The target is the DUF2489 domain-containing protein from Mucilaginibacter.

Target sequence: MGKLAGKQFNLNYMTLNQHAEFKRNNLIKKLVSNSRAIISNQIALPLGVKKMNMIISWIAHIEPIGNINLTVFKEYMSETGNLPLGSERLHYNPEFLKLQDEQLDRITIRFKAEVIDKCFEIIKNYADPISG

Starting antibody Fv, heavy chain (HC) and light chain (LC), each numbered sequentially: VH: DVQLQESGPSLVKPSQTLSLTCSVTGDELNNFGVSWIRKFPGNRLEYMGYVSSSGITYYNPSLKSRISITRDTSKNQYYLDLNSVTTEDTATYYCANRSMKYWGQGTLVTVSA VL: DIVLTQSPATLSVTPGNSVSLSCRASQSVYNDVHWYQQKSHESPRLLIKYASNLQSGIPSRFRGRGRGTRFRLSINSVETEDFGMYFCQQTFTEDFTFGGGTKLEIK

Every structure and every binding outcome described here is a computer prediction; none has been measured in a laboratory.

What happens when two neighbors in CDR-H2 change together, HC Ser52 to Ile and HC Ile56 to Leu? Computed binding goes down by a large margin, so both replacements are dropped and the working design stays as it was. In that design, Ser52 hydrogen-bonds to the target's Glu114 and Ile56 packs against the same residue. The changed version has no reliable predicted placement, so its contacts can't be read. Isoleucine may simply be too bulky where a small serine fits, though the two replacements aren't separated.

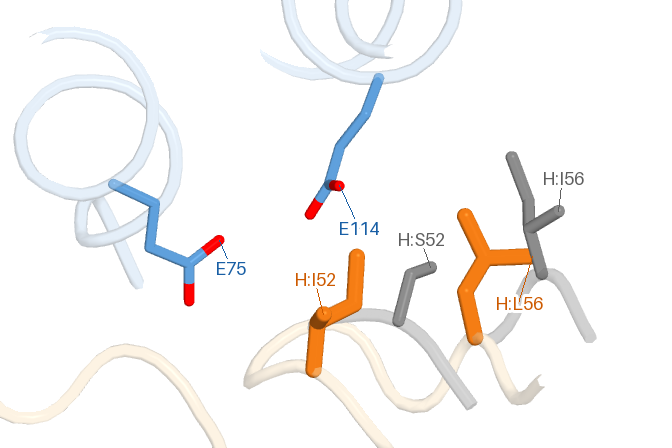
HC Ser52 to Ile and HC Ile56 to Leu, with the old side chains in gray, the new ones in orange, and target residues Glu75 and Glu114 in blue. Dashes in these pictures mark polar contacts in a single prediction; the text counts only contacts that most of the models share.

How does the working design respond to HC Arg98 to Asn, in CDR-H3, combined with LC Asp32 to Glu, in CDR-L1? It falls far behind in the prediction, and neither replacement is kept. Arg98 forms salt bridges with the target's Glu75 and Glu114 and packs on its Phe111, while Asp32 pairs with the target's Arg106. Asparagine has no charge to offer the two glutamates, which probably matters. Glutamate keeps the negative charge at 32, so its share of the loss is unclear.

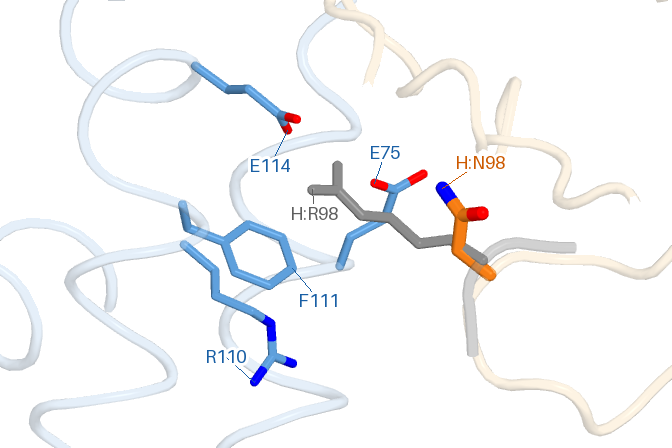
HC Arg98 to Asn, with target residues Glu75, Arg110, Phe111 and Glu114.

Suppose HC Leu29 to Thr, in CDR-H1, is paired with HC Ser54 to Trp, in CDR-H2. Where does that leave the design? Well behind in the prediction, and the working design is unchanged. Leu29 has only a slight contact with the target's Thr71, whereas Ser54 hydrogen-bonds to Glu114. Tryptophan is far larger than serine and may not fit there, but the model gives no dependable pose to confirm it.

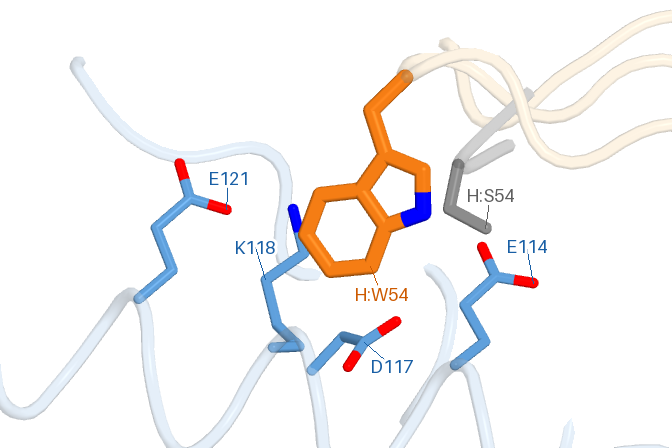
HC Ser54 to Trp, with target residues Glu114, Asp117, Lys118 and Glu121.

What if three residues change at once: HC Ser52 to Trp, HC Ile56 to Met and LC Asn31 to Lys, the last in CDR-L1? Computed binding drops sharply, and all three are discarded. Before the change, Ser52 and Ile56 both touch the target's Glu114, and LC Asn31 hydrogen-bonds to Gln103 and Arg106. Lysine would bring a positive charge toward an arginine that is already positive, a likely handicap. Tryptophan's bulk at 52 may be another, and this step can't divide the blame.

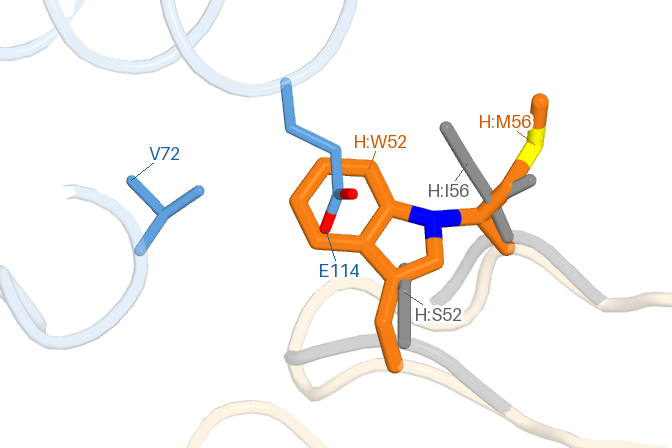
HC Ile56 to Met and HC Ser52 to Trp, laid onto the earlier design's pose, with target residues Val72 and Glu114.

Now take HC Leu29 to Met, HC Arg98 to Gly and LC Lys49 to Arg, the last in the framework beside CDR-L2. How does this set compare? It comes out far behind in the prediction, leaving the working design in place. Glycine has no side chain with which to replace Arg98's salt bridges to the target's Glu75 and Glu114, which is the most plausible cause. Lys49 has its own salt bridge, to Glu79. Arginine keeps that positive charge, so the contacts don't show whether it contributes to the loss.

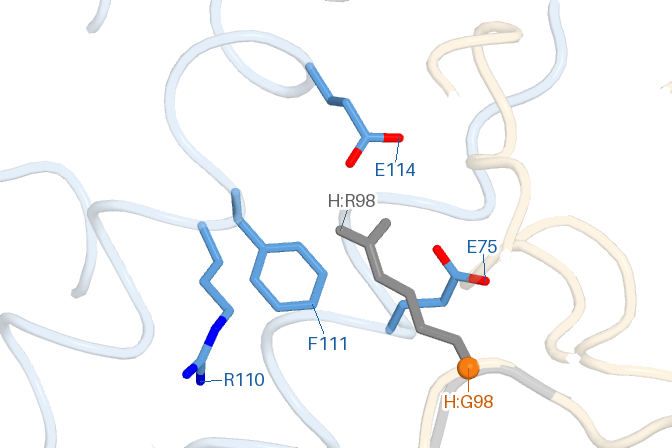
HC Arg98 to Gly, laid onto the earlier design's pose, with target residues Glu75, Arg110, Phe111 and Glu114.

What is the effect of HC Ile56 to Val and HC Tyr58 to Gly, both in CDR-H2, together with LC Tyr50 to Met in CDR-L2? Computed binding goes down steeply, and nothing is carried forward. HC Tyr58 has no steady contact with the target to lose. LC Tyr50 has more at stake: it hydrogen-bonds to Glu79 and packs on Gln103 and Ile107. Methionine lacks tyrosine's hydroxyl group, so the loss of that hydrogen bond is a reasonable suspect, though not an isolated one.

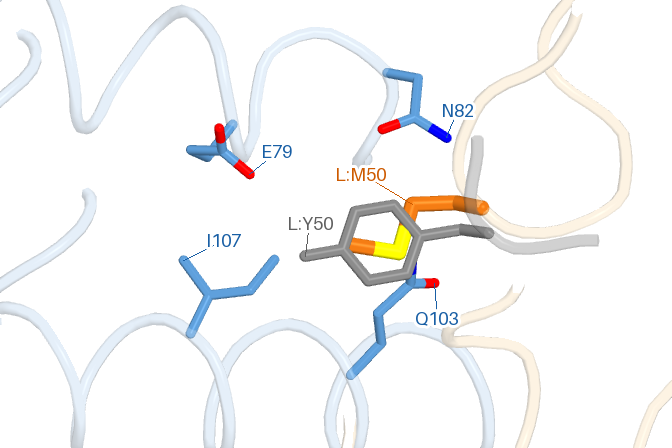
LC Tyr50 to Met, with target residues Glu79, Asn82, Gln103 and Ile107.

And if HC Phe32 to Asn, in CDR-H1, joins HC Arg98 to His? The pair lands far behind in the prediction, and the working design holds. Phe32 packs on the target's Glu75, the same glutamate that Arg98 pairs with. Histidine is shorter than arginine and usually less charged, so it is probably a weaker partner for Glu75 and Glu114. With no trustworthy pose, the part played by asparagine stays open.

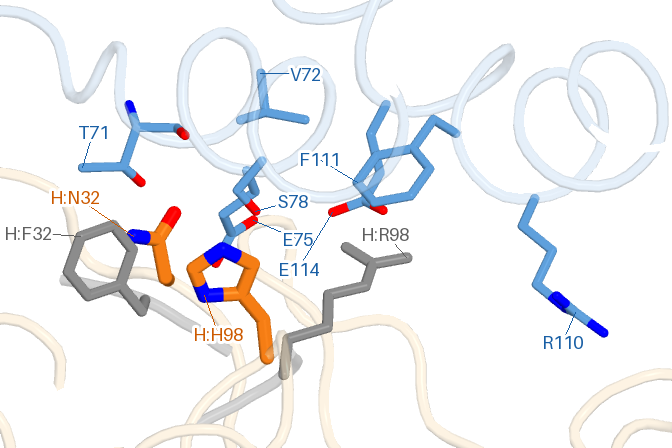
HC Arg98 to His and HC Phe32 to Asn, laid onto the earlier design's pose, with target residues Thr71, Val72, Glu75, Ser78, Arg110, Phe111 and Glu114.

What do HC Ile56 to Thr and HC Tyr58 to Ile do as a pair? Computed binding stays about the same, and the working design keeps its original residues. Ile56 gives up its packing on the target's Glu114, and threonine makes no steady contact in its place. Position 58 touches nothing steadily before or after. The inference is that Ile56's greasy contact with a charged glutamate is worth little.

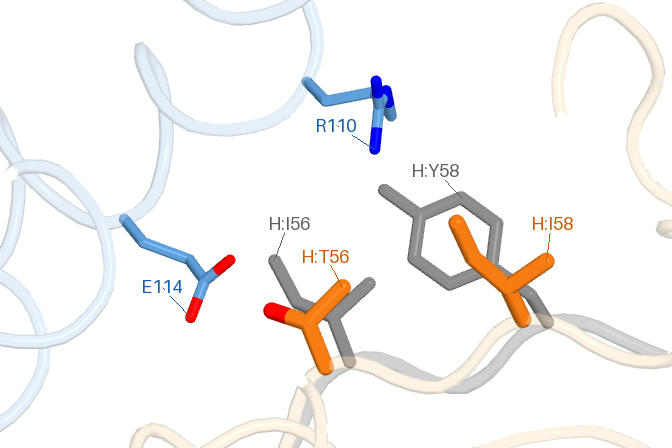
HC Ile56 to Thr and HC Tyr58 to Ile, with target residues Arg110 and Glu114.

On the light chain, how does Asn31 to Ser fare alongside Tyr50 to Phe? The pair comes out behind in the prediction, plainly though not drastically, and is set aside. Asn31 hydrogen-bonds to the target's Gln103 and Arg106, and Tyr50 to its Glu79. Phenylalanine keeps the aromatic ring but not the hydroxyl, which suggests that the polar contact matters. Serine, being shorter, may also reach less well; the two effects remain mixed.

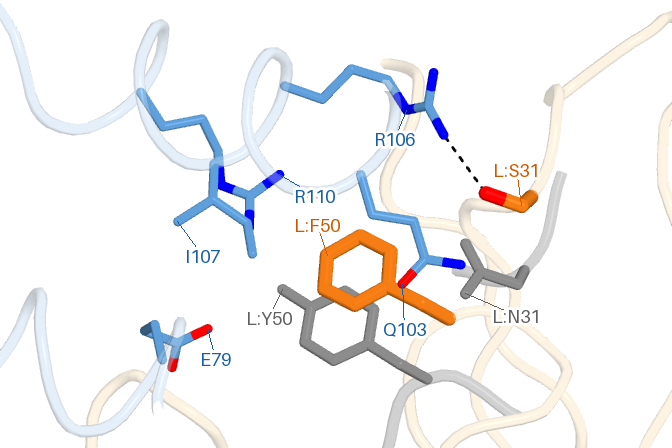
LC Tyr50 to Phe and LC Asn31 to Ser, with target residues Glu79, Gln103, Arg106, Ile107 and Arg110.

What follows from HC Ser52 to Thr with LC Lys49 to Ile? Computed binding falls by a large margin, and both are dropped. Isoleucine is uncharged, so it can't keep Lys49's salt bridge with the target's Glu79, a likely part of the cost. Threonine retains a hydroxyl but is bulkier than the serine that bonds to Glu114. No reliable pose shows how much each change costs.

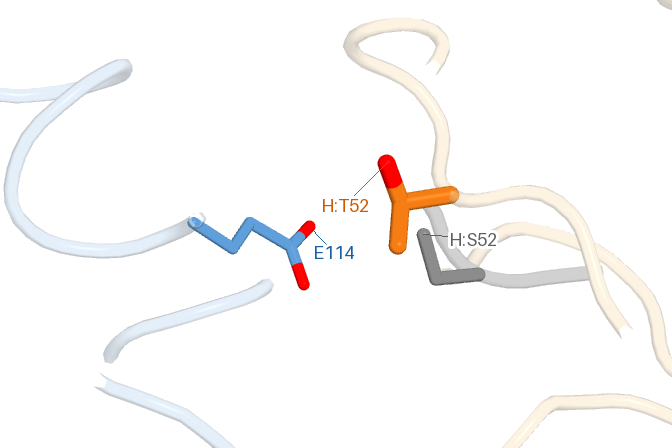
HC Ser52 to Thr, with target residue Glu114.

Consider HC Asn31 to Ser, in CDR-H1, and HC Ser54 to Asn, in CDR-H2. How does the design fare with both? Computed binding goes up, and both replacements enter the working design. Asn31 had a single backbone hydrogen bond to the target's Asn69. Ser31 makes backbone bonds to Asn69 and Thr71, and its side chain adds another to Asn69. At 54, the hydrogen bond to Glu114 now goes to that residue's backbone. The added polar contacts probably help, without showing which replacement matters more.

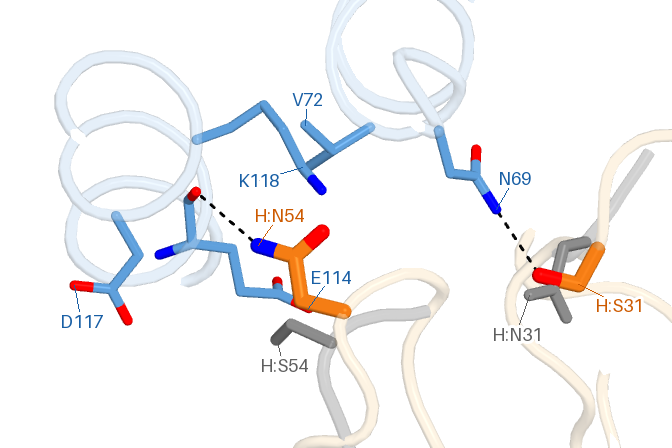
HC Asn31 to Ser and HC Ser54 to Asn, with target residues Asn69, Val72, Glu114, Asp117 and Lys118.

What does the model make of LC Asn31 to Arg with LC Phe96 to Trp, in CDR-L3? It puts the result far behind, and the working design remains. Arg31 barely meets the target's Gln103 and loses the hydrogen bonds to Gln103 and Arg106; nearby, LC Tyr30 stops packing on Arg106. Like charges repel, which may explain why arginine suits this spot poorly. Trp96 still packs on Arg110, as Phe96 did, and HC Asn54 even gains a hydrogen bond to Lys118, yet neither rescues the prediction.

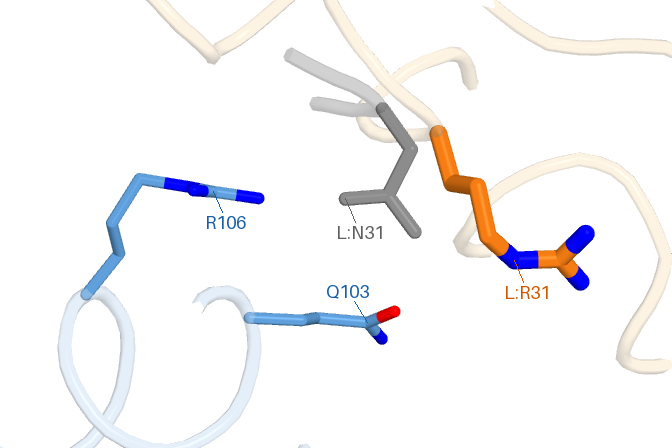
LC Asn31 to Arg, with target residues Gln103 and Arg106.

How does a trio in the first loops of both chains perform: HC Glu28 to Asp, HC Phe32 to Ile and LC Tyr30 to Ser? It comes out ahead in the prediction, and all three are carried forward. Asp28 forms a salt bridge with the target's Lys74, where Glu28 only grazed Thr71. Ile32 keeps the same slight contacts with Thr71 and Glu75 that Phe32 had. Ser30 trades packing on Arg106 for a hydrogen bond to it. The new pairing of opposite charges is a plausible source of the gain, but it isn't tested alone.

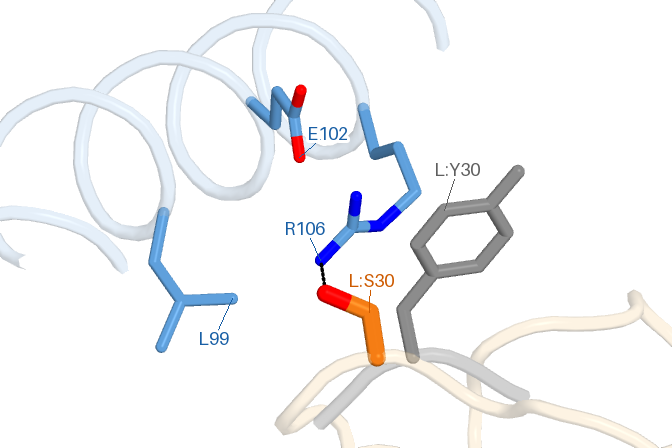
LC Tyr30 to Ser, with target residues Leu99, Glu102 and Arg106.

What if LC Ser30 goes back to Tyr while LC Glu94, in CDR-L3, becomes Gln? Computed binding rises again, and the working design takes both. Tyr30 packs on the target's Arg106 once more, and LC Asp32 now packs there too, while LC Asn31 gives up its packing on Leu99. Gln94 loses a slight contact with Arg110. An aromatic ring often sits well against arginine, so tyrosine may be the helpful part, but the contacts don't settle it.

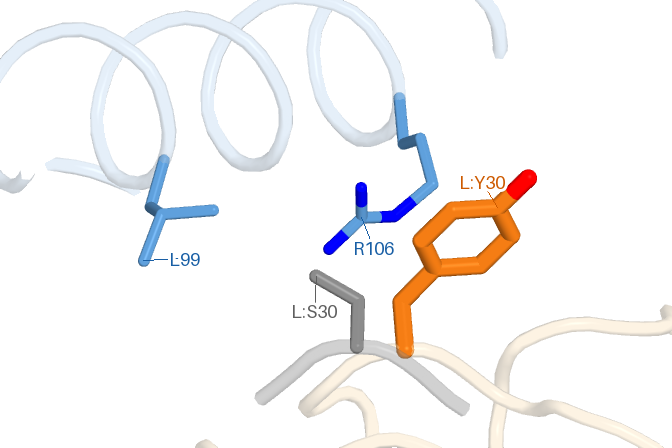
LC Ser30 to Tyr, with target residues Leu99 and Arg106.

Where do HC Ser31 to Arg and HC Asn54 to Asp take the working design? Far behind in the prediction, so Ser31 and Asn54 stay. Arg31 keeps the backbone bonds to the target's Asn69 and Thr71 but loses the side-chain one. Asp54 gains a salt bridge with Lys118, yet gives up its contacts with Glu114 and sits near Glu121, another negative charge. That repulsion may offset the new bridge. The salt bridge between HC Asp28 and Lys74 also disappears.

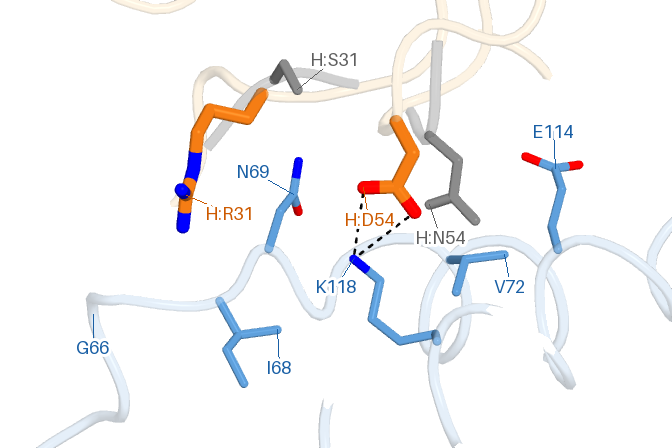
HC Ser31 to Arg and HC Asn54 to Asp, with target residues Gly66, Ile68, Asn69, Val72, Glu114 and Lys118.

How do HC Ser31 to Asn, HC Ile32 to Gly and HC Ile56 to Arg work together? Computed binding drops heavily, and none is kept. Arg56 does find a salt bridge with the target's Asp117 and packs on Ala113. Against that, Asn31 retains only one backbone bond, to Asn69, and the hydrogen bonds from HC Gly33 to Glu75 and from HC Ser52 to Glu114 are lost. Glycine's flexibility may unsettle the loop, but the three changes can't be told apart.

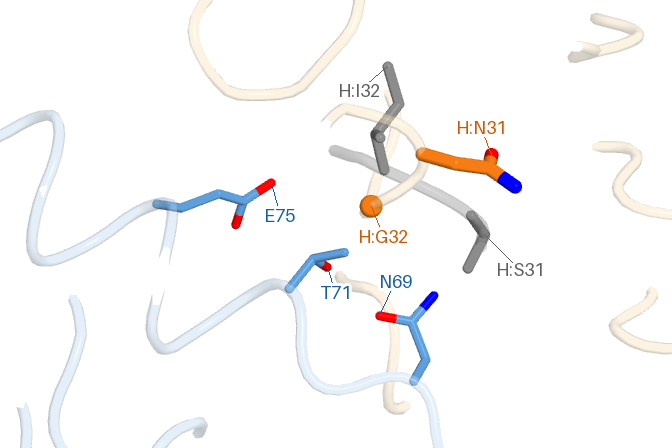
HC Ser31 to Asn and HC Ile32 to Gly, with target residues Asn69, Thr71 and Glu75.

And LC Asp32 to Tyr with LC Phe96 to Gly? The result is far behind in the prediction, and the working design is untouched. Asp32 both packs on the target's Arg106 and forms a salt bridge with it; tyrosine has no negative charge to maintain that bridge, a likely reason for the fall. Phe96 has only a slight contact with Arg110, so its removal is harder to judge, and no dependable pose helps.

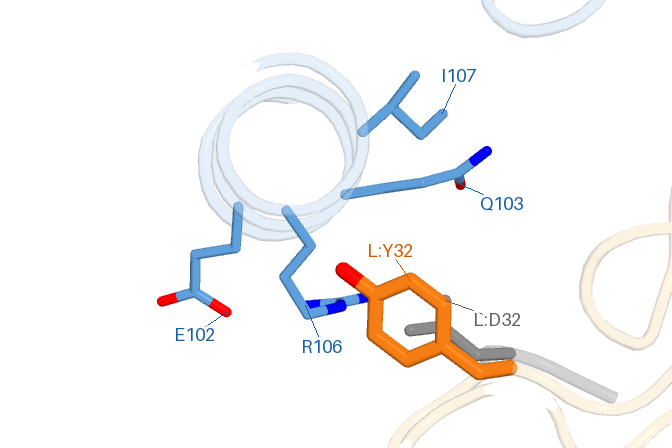
LC Asp32 to Tyr, laid onto the earlier design's pose, with target residues Glu102, Gln103, Arg106 and Ile107.

The working design at this point is the best overall, with computed binding far above the start. It carries HC Glu28 to Asp, Asn31 to Ser, Phe32 to Ile and Ser54 to Asn, plus LC Glu94 to Gln.

Final design, HC and LC: VH: DVQLQESGPSLVKPSQTLSLTCSVTGDDLNSIGVSWIRKFPGNRLEYMGYVSSNGITYYNPSLKSRISITRDTSKNQYYLDLNSVTTEDTATYYCANRSMKYWGQGTLVTVSA VL: DIVLTQSPATLSVTPGNSVSLSCRASQSVYNDVHWYQQKSHESPRLLIKYASNLQSGIPSRFRGRGRGTRFRLSINSVETEDFGMYFCQQTFTQDFTFGGGTKLEIK

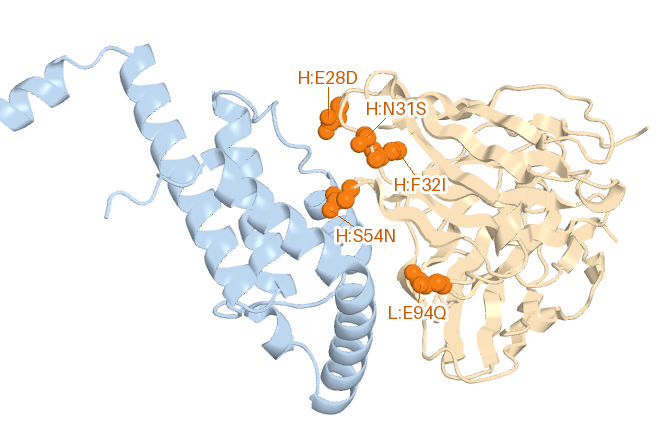
The whole final complex, with the target in pale blue, the binder in pale orange, and the side chains that differ from the start as orange spheres.

What, then, do the predictions favor against this target? On the heavy chain, a long, positive side chain at 98 to meet Glu75 and Glu114: Asn, Gly and His all accompany large losses, though never alone. They favor a small serine at 52, where Ile, Trp and Thr each appear in losing combinations, and a serine at 31 to bond with Asn69. Position 54 suits a neutral, polar asparagine better than bulky Trp or negative Asp, again judging from mixed steps. Aspartate at 28 can pair with Lys74. Position 56 seems tolerant, since threonine there changes little.

On the light chain, Arg106 is the center. It is served by aromatic Tyr30 and Phe92, negative Asp32 and neutral Asn31. Tyr50 appears to need both its ring and its hydroxyl, and Lys49 offers a positive charge to Glu79, although even arginine there came with a loss.

What to avoid follows from the same chemistry: extra positive charge beside Arg106, extra negative charge near Glu114 and Glu121, and bulk at HC 52. A new salt bridge isn't enough if it costs the contacts around it. Because most replacements came in groups, these are leanings, not rules.